# Designing a minibinder for the HPV61 E1 helicase domain

The target is the SF3 helicase domain of replication protein E1 from human papillomavirus type 61. E1 unwinds the viral DNA during replication.

Target sequence: VEFVPFISALKLFLKGVPKKSCMVFYGPSDTGKSLFCMSLLNFLGGAVISYVNSSSHFWLSPLADTKVGLLDDATYQCWQYIDTYLRTVLDGNAISIDRKHRNLTQLKCPPLMITTNINPLEDPTFKYLHSRIVVFQFLHKCPLNSNGDPV

The binding site combines an exposed β-strand edge with a neighboring helical surface rich in phenylalanine and leucine. The binder has 78 residues, arranged as a short strand followed by three helices.

Starting binder sequence: QQYVLEAPPPEEARRAYRAFRRRVRRLLPREPDERERRRYRRAFREAERFRRRAAGGAKIAVLLAIAMYVALEVLLSQ

This is the structural model for those sequences.
Amino acid sequence: VEFVPFISALKLFLKGVPKKSCMVFYGPSDTGKSLFCMSLLNFLGGAVISYVNSSSHFWLSPLADTKVGLLDDATYQCWQYIDTYLRTVLDGNAISIDRKHRNLTQLKCPPLMITTNINPLEDPTFKYLHSRIVVFQFLHKCPLNSNGDPV
Amino acid sequence: QQYVLEAPPPEEARRAYRAFRRRVRRLLPREPDERERRRYRRAFREAERFRRRAAGGAKIAVLLAIAMYVALEVLLSQ
Repeated sequence: VEFVPFISALKLFLKGVPKKSCMVFYGPSDTGKSLFCMSLLNFLGGAVISYVNSSSHFWLSPLADTKVGLLDDATYQCWQYIDTYLRTVLDGNAISIDRKHRNLTQLKCPPLMITTNINPLEDPTFKYLHSRIVVFQFLHKCPLNSNGDPV
Repeated sequence: QQYVLEAPPPEEARRAYRAFRRRVRRLLPREPDERERRRYRRAFREAERFRRRAAGGAKIAVLLAIAMYVALEVLLSQ
């Protein structure tokens, strides 16, 4: 386990440093990455979003009202969306989004955690993203008891 | 850049988890004063709860304790 890189990245993440505020947690679905990220998000008081293929970006709107976000279970299509439409967001710039009640607003993305089984660092298609994310791998099953708690 | 964060530990990794649990409070820049302890009371209580759970060897609890104390360090440094 690489605690020192994790601690260093998390400090930059929490401070909202541009290009250093996106942490990606990569691994199979049963490795505990979502459990860790959801627990940390709840501690920080953040918001969860799920990808929707939409040109209006409305699925990002919960991020406008929160200081930390979690994009849970990013698919390959979600990564293509991020690479196409959200590059400036990862640089710390605001974008326009539709919100509830169809009002436009400016979103400056808060620090964002992403869980995924797609590692964008292994795909040259996502080369722009490589300097704007840090990836932490969860490689092994996290054993759970009958209540769904880690053992 | 990419790193390995969680794996079933070999014996060395388990020792590293336990050793880090014992040192995690040293992530704080200073001892919090009474105003800071009162202002962040829930956060300190939750971080300590997971530090204690890490004594049982639950790897996720170790990672959460680390993350929570890093968050407290950032709050105290502002």

At the start, the binder's first five residues run along the target strand, making backbone hydrogen bonds with its Val135 and Gln137. The binder's third helix lies across target Phe3, Phe6, Phe36 and Phe43 and reaches Lys11 and Lys15, while its second helix also meets Phe43. All structures and binding effects here are computed predictions, so experiments might show something different.

1. V4P/F20Y/A43G/E46R is computed to be highly unfavorable relative to the start. Originally, binder Val4 rests on target Leu139, binder Phe20 grazes target Ile7, and binder Ala43 and Glu46 sit against target Phe43. The mutant has no reliable bound structure, so its contacts cannot be compared. Glycine may loosen the second helix, but the loss cannot be assigned to any one substitution.

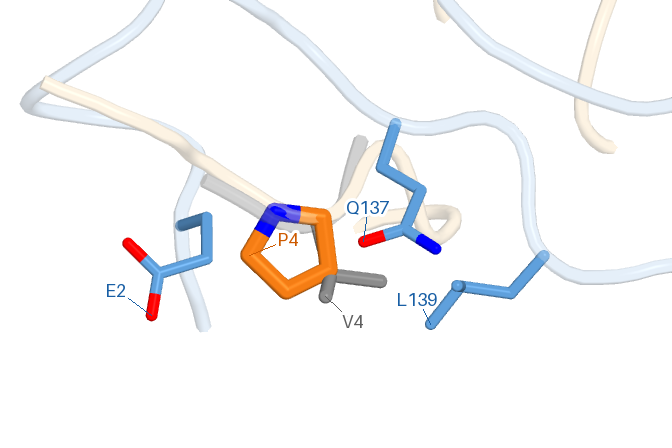
V4P near target Glu2, Gln137 and Leu139, with the old side chain in gray, the new one in orange and target residues in blue. Dashes in these pictures mark polar contacts in a single prediction; only those that persist from model to model count as bonds in the text.

2. Q1M/V4P is predicted to bind more weakly than the start. Binder Met1 keeps the backbone hydrogen bond to target Val135, and binder Pro4 touches target Glu2 as well as Leu139. Farther away, binder Ala67 loses target Leu40. Proline often fits poorly in a strand, which could contribute, though the contacts show no clear cause.

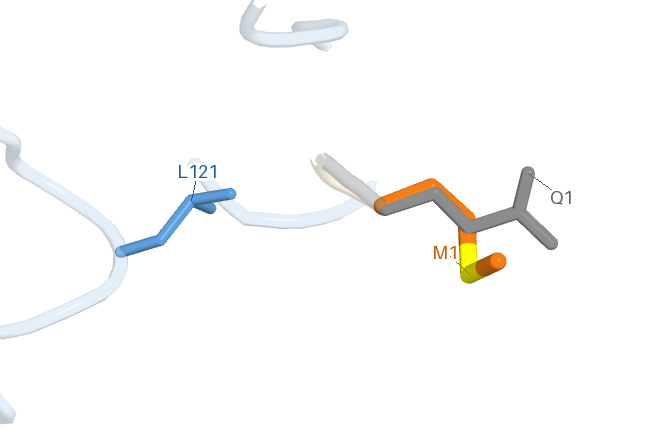
Q1M, shown with target Leu121.

3. Q2W underperforms the start in silico. In the binder's strand, Gln2 hydrogen-bonds to target Asn119 and Gln137 while lying against Leu121 and Val135. Tryptophan adds contact with target Glu122 but gives up the bond to Asn119, and binder Leu5 and Leu64 lose target Phe25 and Leu40, respectively. A slim polar amide seems to suit this spot better than a bulky ring.

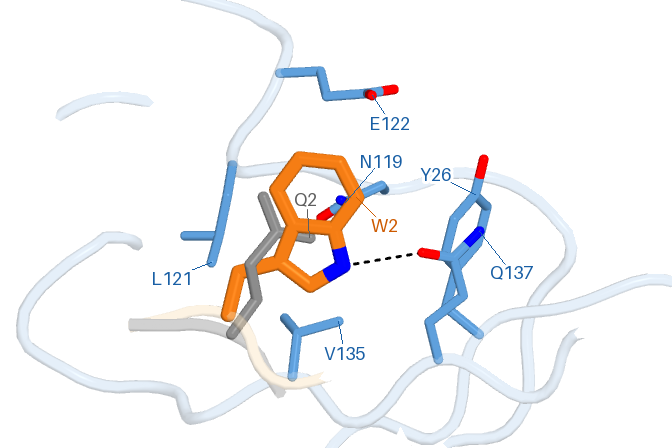
Q2W among target residues including Asn119, Leu121, Glu122 and Gln137.

4. For Q1W/Q2Y/V4R/P8Y, predicted binding is much weaker than for the start. Binder Arg4 and Tyr8 form new hydrogen bonds with the first residues of the target chain, and Trp1 preserves the backbone pairing. However, binder Tyr2 lacks the bond to target Asn119, binder Leu5 loses target Phe6 and Phe25, and binder Ile60 loses target Phe36. Polar contacts at a chain end may be poor compensation for that hydrophobic packing.

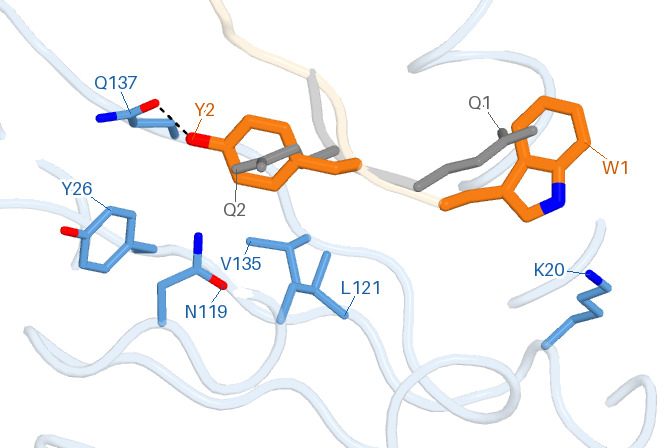
Q2Y and Q1W, with target residues including Asn119, Leu121, Val135 and Gln137.

5. V4N alone is computed to be strongly unfavorable, leaving the start as the best design so far. Binder Asn4 still meets target Leu139 and adds a backbone hydrogen bond to target Glu2, yet contacts with target Leu121, Phe36 and Lys15 drop away elsewhere. Asparagine favors strands less than valine does and is a poorer partner for leucine, which may unsettle the binder's fit.

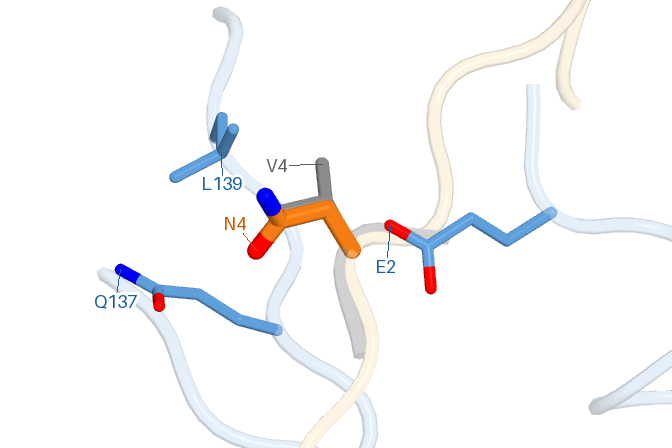
V4N beside target Glu2, Gln137 and Leu139.

6. Q1M/V4P/A16L/L63M is predicted to bind more tightly and becomes the best design so far. In the binder's first helix, Ala16 only brushes target Phe3, whereas the longer Leu16 settles against target Ile7. In the third helix, Met63 retains leucine's contacts with target Phe3 and Phe36. Binder Leu5 also gains target Phe3, and binder Phe20 gains target Lys11. Since Q1M/V4P is unfavorable by itself, the benefit probably comes from A16L, L63M or both, perhaps through fuller coverage of this hydrophobic patch.

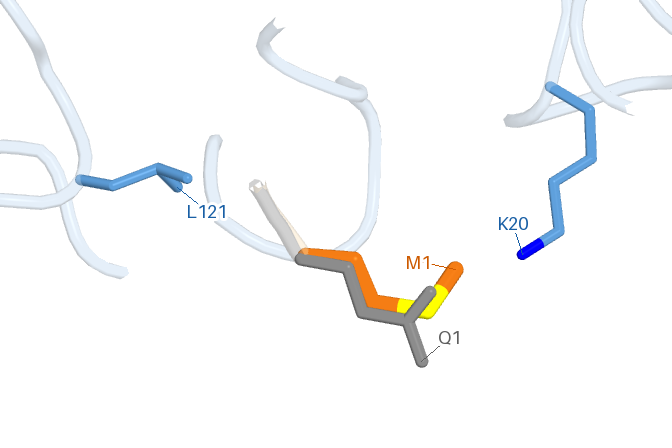
Q1M, shown with target Lys20 and Leu121.

7. A19R/F20Y slightly outperforms mutant 6 in silico, and both substitutions are carried forward. Binder Tyr20 keeps phenylalanine's contacts with target Ile7 and Lys11 and adds a hydrogen bond to that lysine. Binder position 19 has no lasting target contact as either alanine or arginine. The tyrosine hydroxyl is thus a plausible source of the gain, although it is not tested alone.

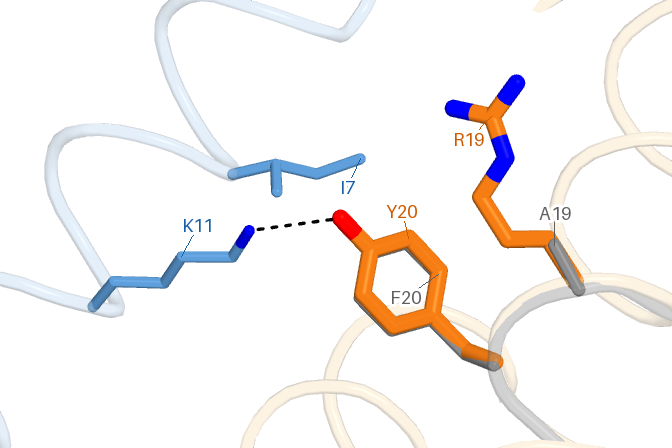
F20Y and A19R, with target Ile7 and Lys11.

8. F50L is computed to be unfavorable compared with mutant 7. Neither side chain at this second-helix position touches the target steadily, but in the mutant, binder Glu46 loses target Phe43 and binder Pro4 loses target Leu139. Binder Ile60 gains contacts with target Cys142 and Pro150. The effect may be indirect, with the phenylalanine ring helping to hold the binder's helices in place.

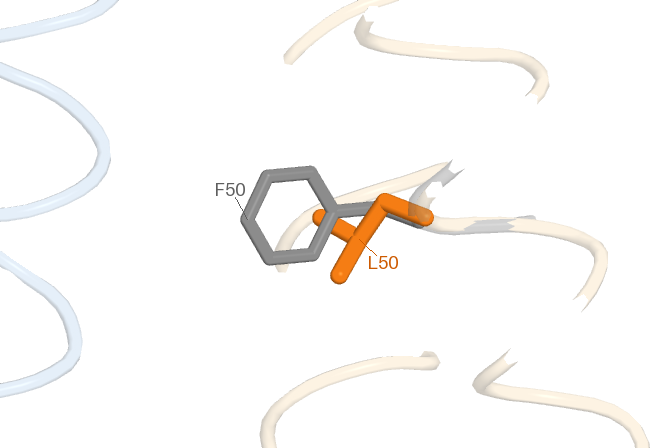
F50L, with no target residue near enough to be drawn.

9. With Q78Y, the binder is predicted to bind slightly more weakly, so glutamine stays. The binder's last residue, Gln78, only skims target Leu14 and Lys15, and tyrosine finds no steady partner. Binder Glu12 gains hydrogen bonds to the target backbone while binder Pro4 loses target Leu139. These mixed changes do not clearly explain the small decline.

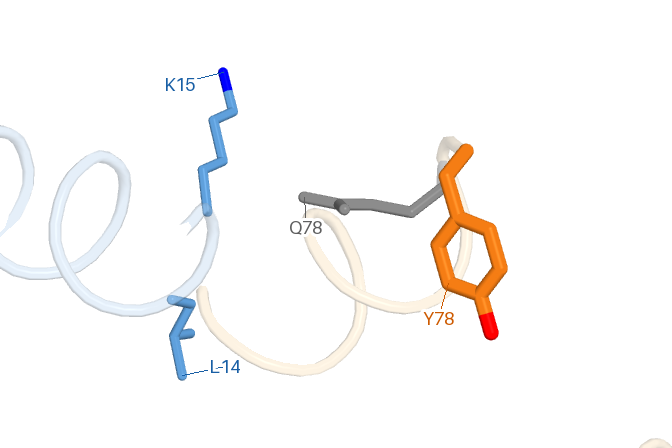
Q78Y near target Leu14 and Lys15.

10. L5V/P9M underperforms the best design so far by a wide margin in silico. Binder Leu5 normally nestles among target Phe3, Phe6, Phe25, Phe136 and Phe138, with its backbone bonded to target Gln137, while binder Pro9 has no regular partner. The mutant cannot be placed on the target with confidence. Valine may be too short for the aromatic pocket, though losing proline's rigidity in the loop could also matter.

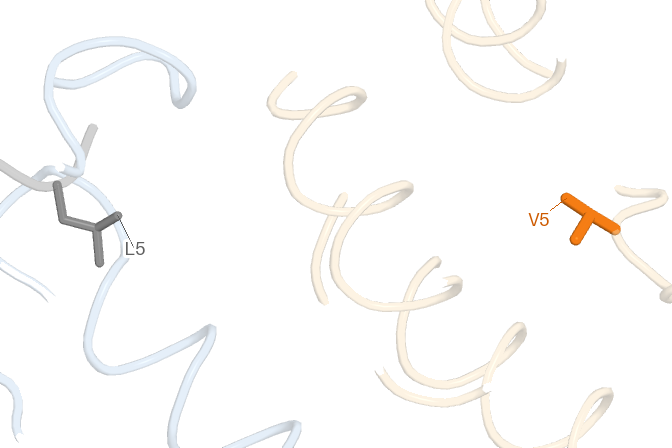
L5V, with the old binder laid onto the new pose and no target residue close enough to be drawn.

11. L72I is computed to be about neutral and is not kept. Leucine and isoleucine both reach target Phe43 from the binder's third helix. Their similar size and hydrophobicity probably make them interchangeable here.

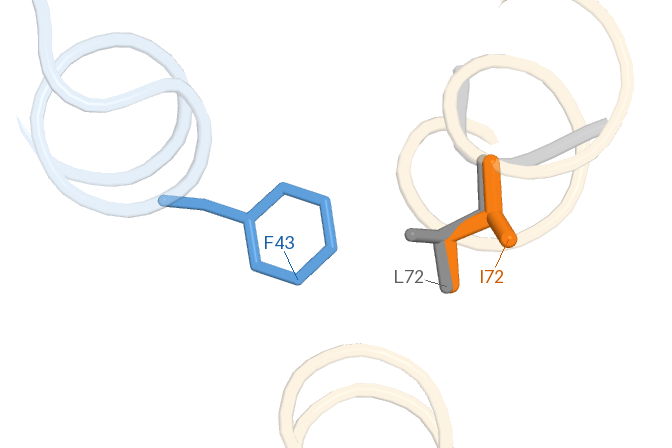
L72I beside target Phe43.

12. E6S/Y20Q/A71V/V74E performs about the same in silico as mutant 7, which remains the best design so far. Binder Val71 fits against target Leu14, Phe43 and Leu44, where alanine hardly reaches, and binder Glu74 forms a salt bridge with target Lys15. In exchange, binder Ser6 lacks glutamate's hydrogen bond to target His140, and binder Gln20 gives up tyrosine's hold on target Ile7 and Lys11. The gains and losses may cancel.

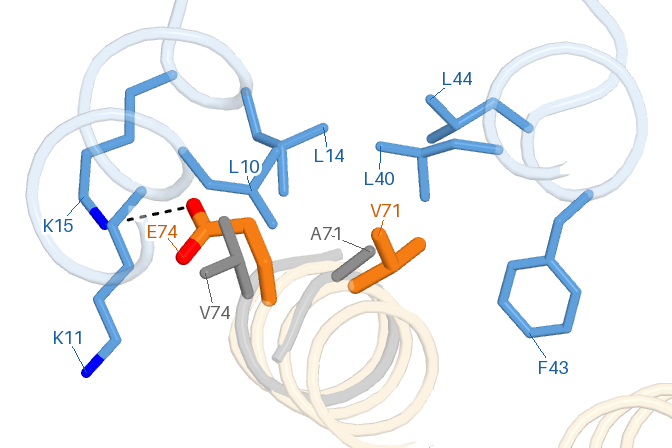
V74E and A71V, with target residues including Leu14, Lys15, Phe43 and Leu44.

13. A58N is predicted to bind more tightly, making it the best design so far. The position lies in the loop before the binder's third helix, and both residues make only glancing contact with target Pro150, so the contacts do not explain the gain. One possibility is that asparagine, which is common in turns, suits the shape of this loop.

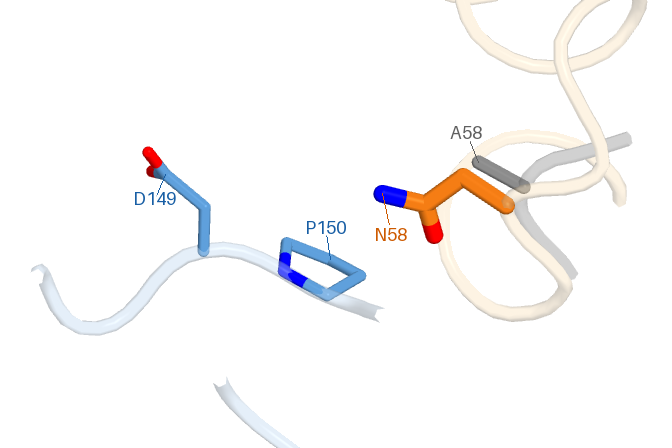
A58N near target Asp149 and Pro150.

14. M1Q, which restores the starting residue, leaves predicted binding essentially unchanged, and methionine stays. Binder Gln1 keeps the backbone pairing with target Val135 and adds a hydrogen bond to the backbone of target His130. At the end of the chain, that extra bond may be worth little more than one to water.

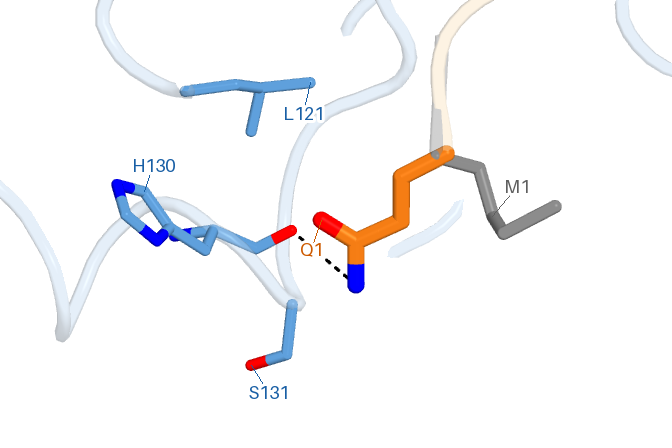
M1Q with target Leu121, His130 and Ser131.

15. M68Y is computed to be slightly unfavorable against mutant 13. In the binder's third helix, Met68 leans on target Phe43. Tyrosine also reaches target Ser39 and Leu40 and hydrogen-bonds to the Ser39 backbone, but binder Leu64 loses its own contact with Leu40. The rigid ring may be gaining ground at its neighbor's expense.

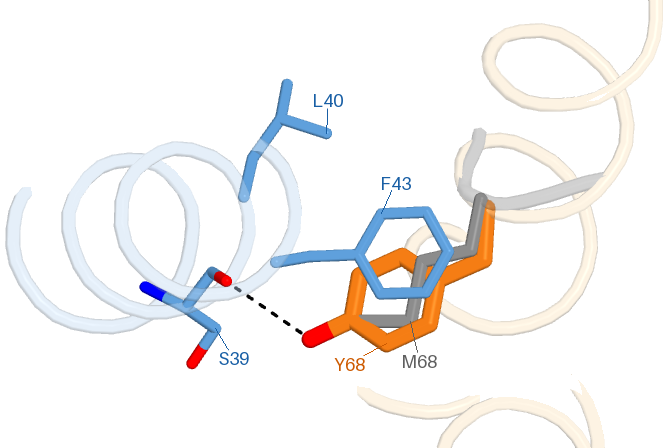
M68Y beside target Ser39, Leu40 and Phe43.

16. R41E/I60L roughly ties the best design so far in silico and is not carried forward. The charge reversal at binder position 41 involves no steady target contact. Binder Leu60 retains target Leu35 and Phe36 while trading Gly32 for Cys142 and Pro150, which suggests that either hydrophobic isomer can serve at this edge of the site.

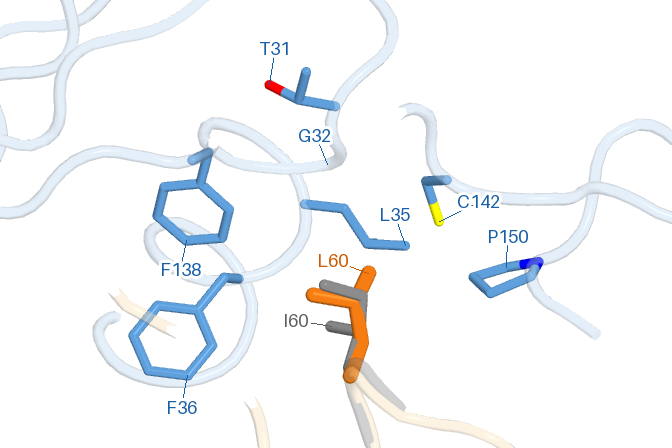
I60L among target residues including Gly32, Leu35, Phe36, Cys142 and Pro150.

17. M1L makes no appreciable difference to predicted binding and is set aside. Like methionine and glutamine, binder Leu1 pairs with target Val135 through its backbone, which probably explains why these side chains perform alike.

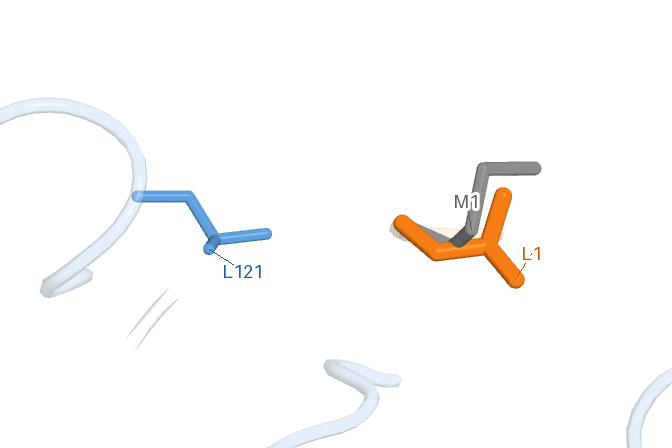
M1L, shown with target Leu121.

18. Y20W/E46I/V70Q/V74T is computed to be about neutral, so mutant 13 stays in place. Binder Trp20 keeps target Ile7 but loses Lys11, and binder Ile46 still meets target Phe43. In the third helix, Gln70 preserves valine's contacts with target Ile7, Leu10 and Lys11, while Thr74 holds target Leu14 and Lys15 but not Lys11. This lysine-lined rim appears to tolerate polar residues, although the combination could hide opposing effects.

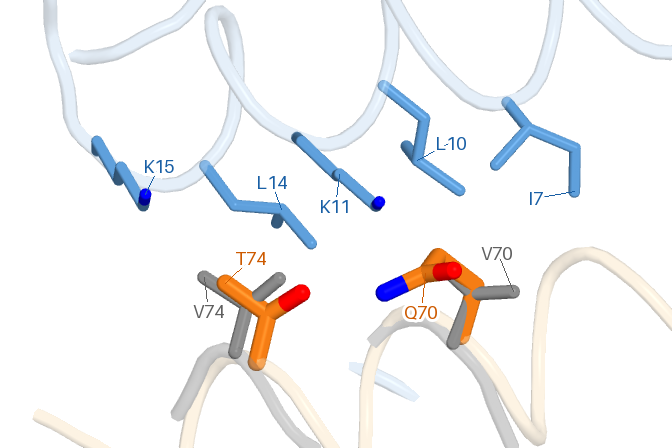
V70Q and V74T, with target Ile7, Leu10, Lys11, Leu14 and Lys15.

19. L72W slightly outperforms mutant 13 in silico and is kept. Binder Trp72 rests on target Phe43, as leucine does, and binder Asn58 gains a hydrogen bond to the backbone of target Pro150. That bond also appears in mutants that bring no improvement, so the likelier explanation is that tryptophan offers Phe43 a broader, aromatic surface than leucine or isoleucine can.

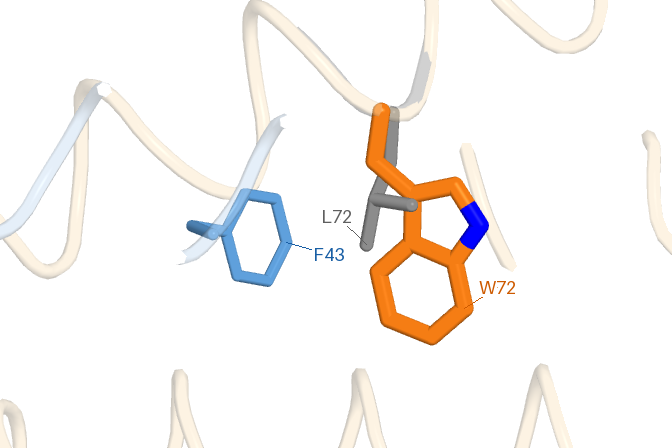
L72W beside target Phe43.

Mutant 19 is the best design overall. It carries Q1M/V4P/A16L/A19R/F20Y/A58N/L63M/L72W, has a confidently modelled interface, and is predicted to bind far more tightly than the start.

Final binder sequence: MQYPLEAPPPEEARRLYRRYRRRVRRLLPREPDERERRRYRRAFREAERFRRRAAGGNKIAVMLAIAMYVAWEVLLSQ

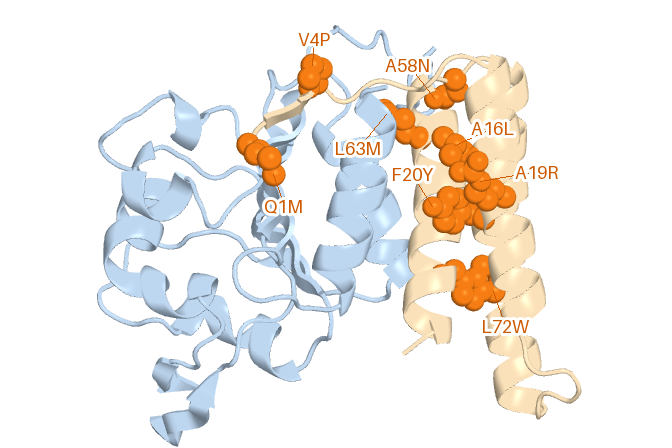
The whole final complex, with the target in pale blue, the binder in pale orange and side chains that differ from the start as orange spheres.

The predictions favor a binder that pairs with the target's strand edge and covers the hydrophobic helices beside it. Binder positions 1, 3 and 5 supply the backbone hydrogen bonds to target Val135 and Gln137. Position 1 accepts methionine, glutamine or leucine, while the best design keeps glutamine at 2 to reach target Asn119 and leucine at 5 to fill the phenylalanine pocket.

On the helical surface, the favored binder places hydrophobic side chains at 60, 63, 64 and 66 over target Phe3 and Phe36, with a flexible Met68 and, by a small margin, an aromatic Trp72 against target Phe43. Binder Leu16 and Tyr20 cover target Ile7 and Lys11, though each arrives alongside other substitutions. Asparagine is preferred to alanine at binder position 58, and phenylalanine to leucine at 50. Positions 70 and 74 can be polar, at least in the combinations tried.

The predictions argue against bulky rings at binder position 2, asparagine at 4 and, more mildly, tyrosine at 68 or 78. Shortening binder Leu5 or putting glycine in the second helix also looks risky, although neither is tested alone. Extra contacts at the margins are generally not favored when they come at the cost of existing packing on the target's phenylalanines and leucines.